User: The target is an Ohr-subfamily peroxiredoxin from Lactobacillales.

Target sequence: MDLFQNKALYHTEIVNADGLPGQVYVDEPHGLRLPVSSPLDSQAVGTNPEQLIGMALATCLNATIQAEEDRRGIPHQSQVRVVVELSKGSQGFEFFVDGQIMLPHLEQNQAEEFLKIAERRCPVSKLLAGSPNVKIRLVSPSN

Starting antibody Fv, numbered sequentially along each chain: VH: EVQLVESGGGLVQPGGSLRLSCAASGYSISDDVVHWVRQAPGKGLEWIGGIDLVLNLTIFSPKFKGRFTISADTSKNTAYLQMNSLRAEDTAVYYCARLNDVNAFAYWGQGTLVTVSS VL: DIQMTQSPSSLSASVGDRVTITCRASSSISSLRVHWYQQKPGKAPKLLIYSASFLESGVPSRFSGSRSGTDFTLTISSLQPEDFATYYCQQSRRRSTFGQGTKVEIK

In silico complex, binder last:
């Protein structure tokens, strides 16, 4: 039984052969390459797993929201901020992720319904579903 | 699966009014936008507008504002296109349609013909 | 709103010909928001290509889509009898607009 779909719309391969510190890269000619190091290192340079997870979620959520704005004919005015924290849990290091969505162009009850749609349709949010360490919520300018 | 069925087309005189229905099945119209698209005989596709019940919004192509309104009845899972002050150039097949997750019109009804003629 | 200018308005071709249809967007738009439809007489449009270059399920591989700047292209590499139809491009950012259509007729 194959666990992967054979009808992929996009294929990419990411490699890290160094761990931390080192590089992570897209394995193709002229592919993106980023230096990586531990955020706990006083000499840290480049990015880290915490930032990469945060970037993936912030990007995917706001792209999903933009598509929902487009299909409803409203201007794209949303902002997504993702806070990622590294902490020790009972079984070692864990990430905690707080996805904060601002929808200044919607009333509160409309924004709450929009959030449900965005979570349901966002591929990264779906990948992270079921983790107690991930929260996605509305924020406002006055909070 | 998802199905859309238009009804209410027919012959109407210039200046008259007509209400078209789009009965949806396989999903709730409360969860997504219902769009209307028309096509005059021998002519191209023309997007009219849509209704979103989540945000309580209607959106129209600028061409159609003022004469057409879009409404819905969630208890019947049906959207409506109300057309007033009809003119000969409004003669067309009227479709309702729904977008897929990448905002392409993947779901269409079979259309209903409106003929505006004396 | 972004207008889609489609050309040609019609063309005549023979089975086996390579056919190319172009849409130009009036301003910059993401490939994700440009789609192609096939329509046969008396039928509703059928989604053919979404997001400029991805084939809808069940669409033969002789169809392809591409982009150069604001120009979007639908190509049929070897025209088949069932491909005689009218083709439309459409942009889906905010307020949808369609190209004027291209009727592909047998020569």
């Amino acid at each position: 039984m194959d666990l992967f779909q054979n009808k992929a719309l996009y294929h990419t391969e990411i490699v890290n052969a160094d761990g931390l510190p080192g590089q992570v890269y897209v394995d193709e000619p002229h592919g993106l390459r980023l230096p990586v190091s531990s955020p706990l290192d006083s000499q840290a340079v480049g990015t880290n797993p915490e930032q990469l997870i945060g970037m993936a979620l912030a990007t995917c959520l706001n792209a999903t929201i933009q598509a929902e704005e487009d299909r409803r004919g409203i201007p794209h005015q949303s902002q997504v901020r993702v806070v990622v924290e590294l902490s020790k849990g009972s079984q070692g290091f864990e990430f905690f992720v707080d996805g904060q969505i601002m929808l200044p162009h919607l009333e509160q009850n409309q924004a709450e319904e929009f959030l449900k749609i965005a979570e349901r349709r966002c591929p990264v949010s779906k990948l992270l579903a079921g983790s107690p360490n991930v929260k996605i919520r509305l924020v406002s300018p006055s909070n | 699966e998802v199905q859309l069925v238009e009804s209410g087309g027919g012959l109407v005189q210039p200046g008259g009014s007509l209400r078209l229905s789009c009965a949806a099945s396989g999903y709730s119209i409360s969860d997504d936008v219902v769009h209307w698209v028309r096509q005059a005989p021998g002519k191209g596709l023309e997007w009219i507008g849509g209704i979103d019940l989540v945000l309580n919004l209607t959106i129209f192509s600028p061409k159609f504002k003022g004469r057409f309104t879009i409404s819905a009845d969630t208890s019947k899972n049906t959207a409506y296109l109300q057309m007033n002050s009809l003119r000969a150039e409004d003669t067309a097949v009227y479709y309702c349609a729904r977008l897929n997750d990448v905002n392409a019109f993947a779901y269409w009804g079979q259309g209903t013909l409106v003929t505006v003629s004396s | 709103d972004i207008q889609m200018t489609q050309s040609p308005s019609s063309l005549s071709a023979s089975v086996g010909d390579r056919v190319t249809i172009t849409c130009r967007a009036s301003s910059s738009i993401s490939s994700l928001r440009v789609h192609w439809y096939q329509q046969k007489p008396g039928k509703a449009p059928k989604l053919l290509i979404y997001s400029a270059s991805f084939l809808e399920s069940g669409v033969p591989s002789r169809f392809s889509g591409s982009r150069s700047g604001t120009d979007f292209t639908l190509t049929i590499s070897s025209l088949q009898p069932e491909d005689f139809a009218t083709y439309y491009c459409q942009q889906s950012r905010r307020r949808s607009t369609f190209g004027q259509g291209t009727k592909v007729e047998i020569k």

Model: All structures and outcomes here are model predictions, and none comes from an experiment.

User: Does heavy D32P with heavy L55S cost us any binding?

Model: Yes, predicted binding falls sharply. In the starting design, heavy Asp32 forms salt bridges with target Arg71 and Arg121. Heavy Leu55 rests against target Arg72, Leu106, Gln110 and Phe114, with a backbone hydrogen bond to Gln110. The variant has no reliable pose, and either the lost charge or the lost hydrophobic bulk could be responsible.

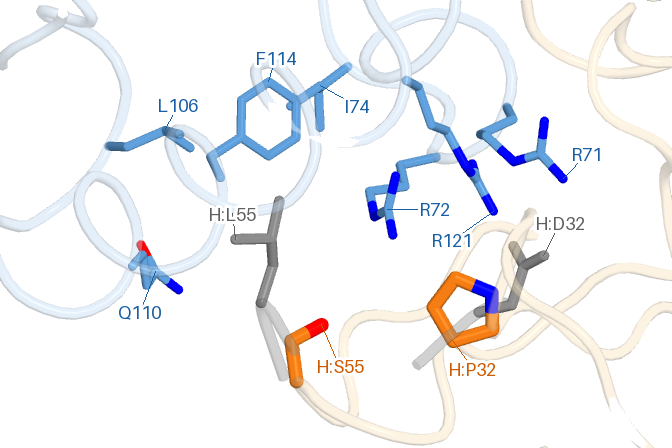
Heavy D32P and L55S are overlaid on the earlier pose near target Arg71, Arg121 and Phe114, with old side chains gray, new ones orange and target residues blue. These views use one predicted model apiece and draw its polar contacts as dashes; the description keeps to bonds found in a majority of the models.

User: Does heavy D32L alone leave affinity intact?

Model: No, predicted affinity drops steeply, again without a dependable pose. Leucine is close to aspartate in size but cannot pair with target Arg71 or Arg121, which suggests that the negative charge matters here.

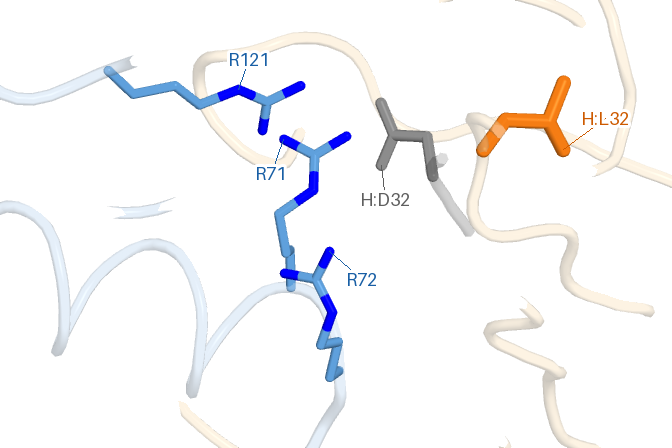
Heavy D32L is shown with target Arg71, Arg72 and Arg121.

User: Relative to the baseline, is heavy L99Y a tighter or a looser binder?

Model: Tighter, by prediction, so it becomes the baseline. Heavy Leu99 lies against target Arg71 and makes a backbone hydrogen bond to it. Tyrosine keeps the packing without that bond, while heavy Val33 moves its contact from target Arg72 to Arg71. An aromatic ring may offer the arginine a better surface to lie on.

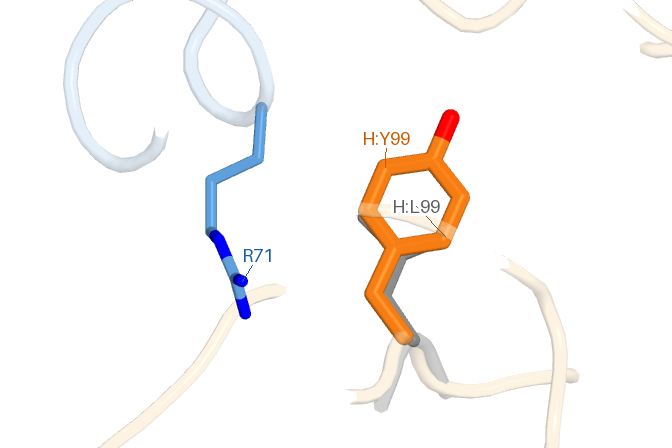
Heavy L99Y is shown with target Arg71.

User: Does heavy V54I compromise recognition of the target?

Model: No, predicted recognition is essentially unaffected, and the baseline stays. Valine contacts target Ile117, and the longer isoleucine also reaches Glu113. Heavy Val33 regains target Arg72, and light Arg94 hydrogen-bonds to the backbone of target Gly73, but these additions bring no clear benefit.

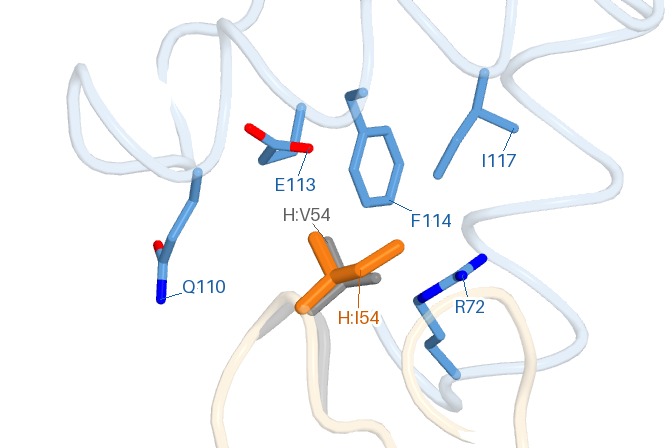
Heavy V54I is shown with target Glu113, Phe114 and Ile117.

User: Would you say heavy L55F pushes affinity up or down?

Model: Down, in the prediction, so leucine stays. Phenylalanine keeps all of leucine's partners and adds target Ile74, so the contacts don't explain the loss. A rigid ring may simply fit less comfortably than a branched aliphatic side chain.

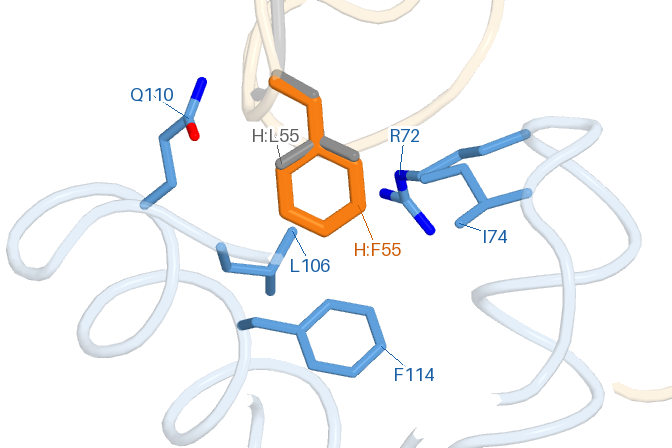
Heavy L55F is shown with target Arg72, Ile74, Leu106, Gln110 and Phe114.

User: True or false: heavy V33W with heavy L55Q changes binding very little.

Model: False; modelled binding deteriorates severely, and no trustworthy pose emerges. Tryptophan may crowd the spot where heavy Val33 meets target Arg71, while glutamine puts a polar group where heavy Leu55 meets target Leu106 and Phe114. The two effects can't be separated.

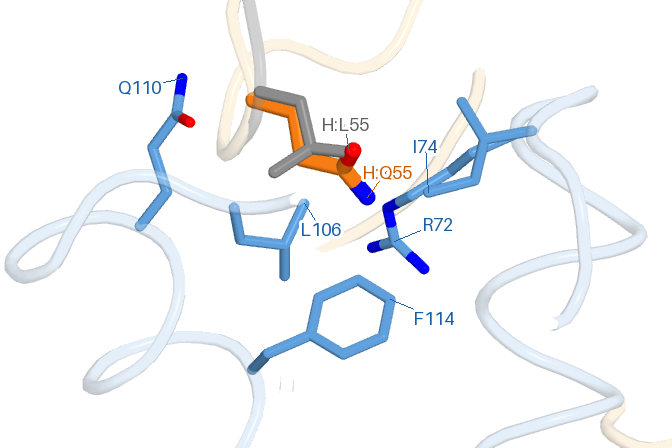
Heavy L55Q is overlaid on the earlier pose near target Leu106, Gln110 and Phe114.

User: Do heavy D31E and light R94I together cost any binding?

Model: No, predicted binding holds about level, and the baseline is unchanged. Heavy Asp31 only grazes target Arg72, and glutamate grazes Arg72 and Ile117. Light Arg94 lies against target Gly73 and Pro75, whereas isoleucine keeps just Gly73. That arginine's charge seems dispensable.

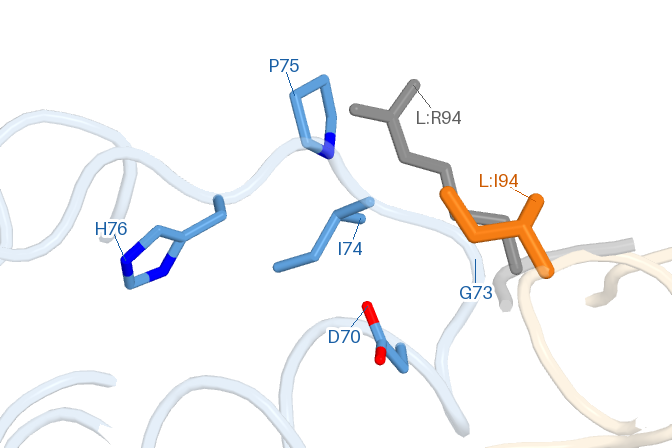
Light R94I is shown with target Gly73, Ile74 and Pro75.

User: Is affinity intact with heavy D32Y plus heavy H35W?

Model: No, it is predicted to be far weaker, with no credible pose. Tyrosine removes the charge that pairs with target Arg71 and Arg121, and tryptophan adds bulk where heavy His35 only brushes Arg71. The result fits a need for Asp32, though tryptophan may contribute too.

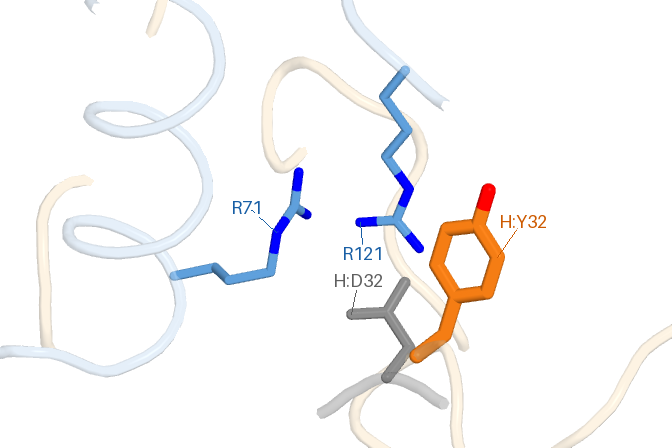
Heavy D32Y is shown with target Arg71 and Arg121.

User: Is the variant with heavy I59V and light R94G tighter or looser than the baseline?

Model: It is predicted to be tighter, and both mutations carry forward. Heavy Ile59 rests on target Gly73, whereas valine only skims residues 72 to 74. Light Gly94 gives up arginine's packing on target Gly73 and Pro75 but makes a backbone hydrogen bond to Asp70.

Nearby, heavy His35 gains a hydrogen bond to the backbone of target Arg71, and framework residue heavy Trp47 meets target Gly73. Heavy Val33 shifts back to target Arg72, heavy Leu55 leaves that residue, and heavy Asp32 loses its bridge to target Arg121. Smaller side chains may let the target's loop settle closer, though neither mutation can be credited alone.

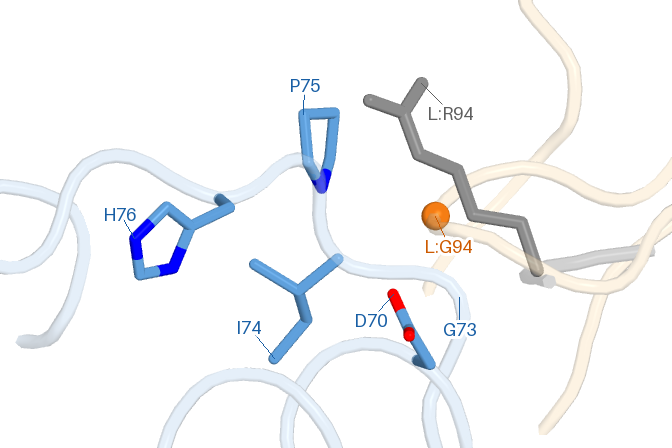
Light R94G is shown with target Asp70, Gly73 and Pro75.

User: Is recognition compromised by heavy V34I?

Model: No, computed recognition is about the same, and the baseline stands. Neither side chain makes a lasting contact with the target, so the extra methyl group probably has little influence on the interface.

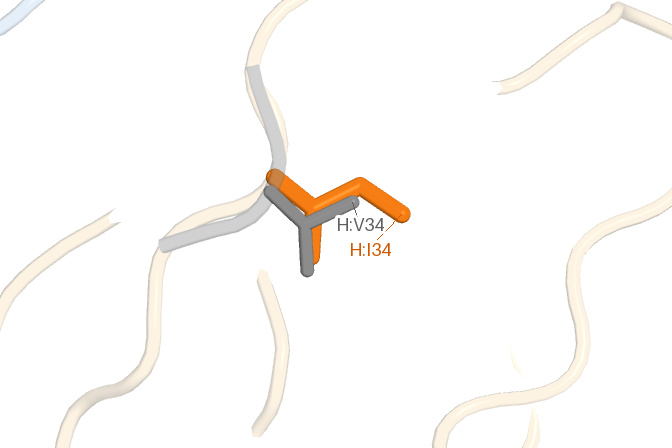
Heavy V34I is shown with no target residue close enough to draw.

User: Which way do heavy L55F and heavy D101E together push affinity?

Model: Down, and by a large predicted margin. Heavy Leu55 now contacts target Gln110, Glu113 and Phe114; phenylalanine trades Glu113 for Arg72 and loses the backbone bond to Gln110. Heavy residue 101 goes from brushing target Arg71 to brushing Ala67.

The pose shifts, so light Arg33 gains target Ala67 while heavy Val33, His35 and Trp47 lose their hold on target residues 71 to 73. L55F is unfavorable alone on an earlier baseline, but glutamate may share the blame.

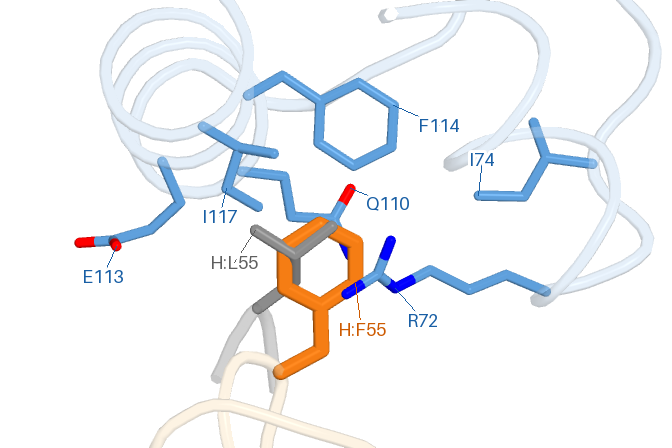
Heavy L55F is shown with target Arg72, Gln110, Glu113 and Phe114.

User: True or false: heavy N103V with light S96P makes little difference to binding.

Model: False; predicted binding improves, making this the baseline. Heavy Asn103 packs against target Arg71 and hydrogen-bonds to it and to the backbone of Ala67. Valine gives up both bonds and packs against target Asp70 and Arg71. Light Ser96 has no stable contact, proline just grazes target Gly73, and heavy Tyr99 loses a backbone bond to target Arg71 seen in the preceding baseline.

Valine may suit the aliphatic stems of those charged target residues, or proline may stiffen light CDR3. Either could account for the gain.

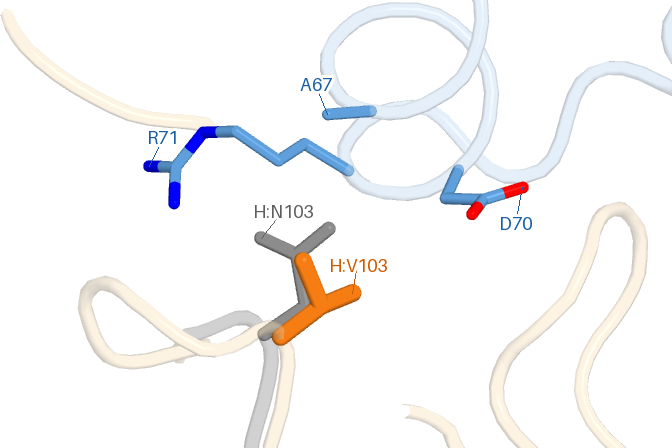
Heavy N103V is shown with target Ala67, Asp70 and Arg71.

User: Do we lose any binding with heavy L55Y and heavy Y99P?

Model: Yes, predicted binding weakens, so neither is kept. Heavy Leu55 touches target Arg72, Gln110, Glu113 and Phe114 in this baseline. Tyrosine reaches only Glu113 and Ile117, and the backbone bonds from heavy residues 55 and 56 to target Gln110 disappear. Heavy Pro99 still contacts target Arg71, but without an aromatic face.

Heavy Asp32 loses its bridge to target Arg71, and heavy Trp47 leaves target Gly73. New contacts, including a salt bridge from heavy Asp31 to target Arg121, apparently don't compensate.

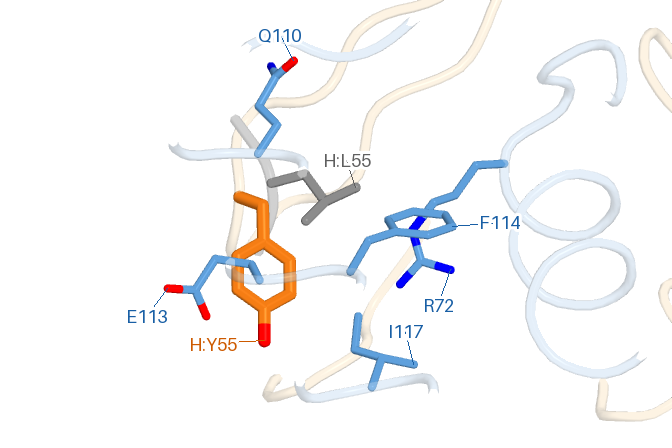
Heavy L55Y is shown with target Gln110, Glu113, Phe114 and Ile117.

User: Does heavy V54I with heavy D101H leave affinity intact?

Model: Yes, predicted affinity is about unchanged, and the baseline stays. Heavy Val54 now only skims target Glu113 and Ile117, and isoleucine adds a faint contact with Arg72. Heavy residue 101 brushes target Arg71 as either aspartate or histidine, so its negative charge appears unnecessary in this pose.

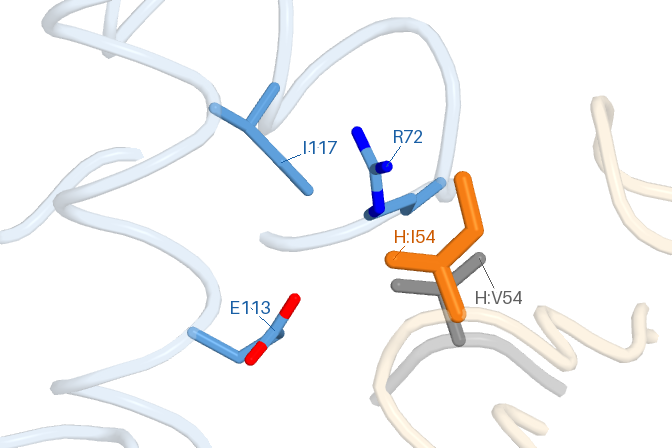
Heavy V54I is shown with target Arg72, Glu113 and Ile117.

User: Tighter or looser than the baseline: heavy V54P with heavy Y99F?

Model: Neither; predicted affinity roughly matches it, and the pair is not adopted. Heavy Pro54 keeps only a slight contact with target Glu113. Heavy Phe99 lies against target Arg71 as tyrosine does, suggesting that the ring matters more than the hydroxyl.

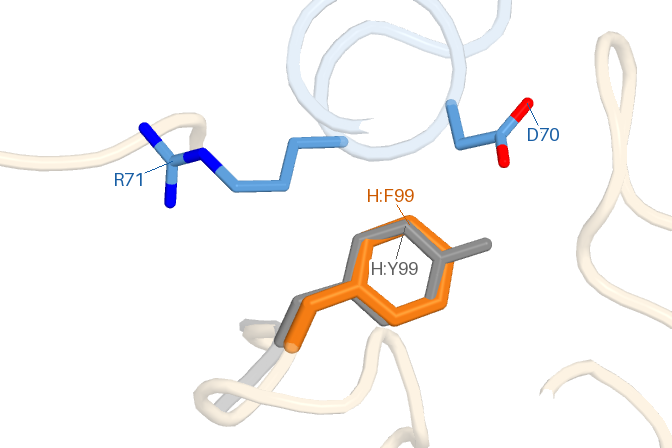
Heavy Y99F is shown with target Asp70 and Arg71.

User: Which design is best overall, and what does this target want?

Model: The best carries heavy I59V, L99Y and N103V with light R94G and S96P. It is predicted to bind far better than the start, with moderate confidence in the modelled interface.

Its sequence: VH: EVQLVESGGGLVQPGGSLRLSCAASGYSISDDVVHWVRQAPGKGLEWIGGIDLVLNLTVFSPKFKGRFTISADTSKNTAYLQMNSLRAEDTAVYYCARYNDVVAFAYWGQGTLVTVSS VL: DIQMTQSPSSLSASVGDRVTITCRASSSISSLRVHWYQQKPGKAPKLLIYSASFLESGVPSRFSGSRSGTDFTLTISSLQPEDFATYYCQQSRGRPTFGQGTKVEIK

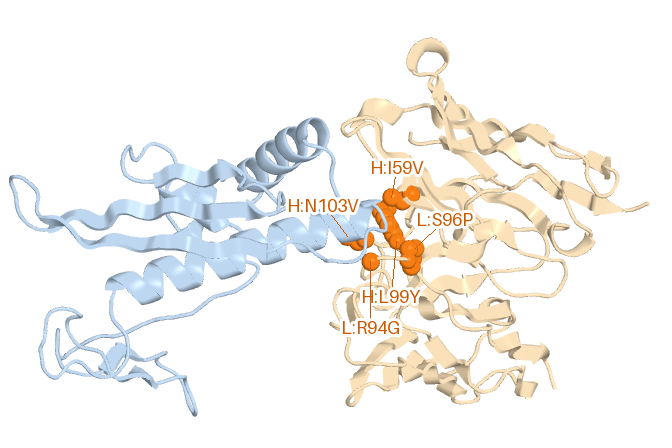
The whole final complex is shown with the target pale blue, the binder pale orange and the changed side chains as orange spheres.

The predictions favor a binder that surrounds target Asp70, Arg71 and Arg72 and the loop just after them. Around Arg71, they favor an acid at heavy 32 and an aromatic ring at heavy 99, supported by hydrogen bonds from heavy His35 and Asn100. Heavy Asp52 pairs with target Arg72, and light Arg33 and Arg93 pair with target Asp70, though no variant tests these bridges. Against target Gln110 and Phe114, leucine is the preferred residue at heavy 55.

Two pairs are favored as units: heavy Val59 with light Gly94, and heavy Val103 with light Pro96. Heavy 31, 34 and 54 tolerate the changes tried, and heavy 101 accepts histidine.

The predictions argue against removing the charge at heavy 32 or putting an aromatic ring at heavy 55. Polar residues at heavy 55 and tryptophan at heavy 33 or 35 also look risky, although they appear only in double mutants.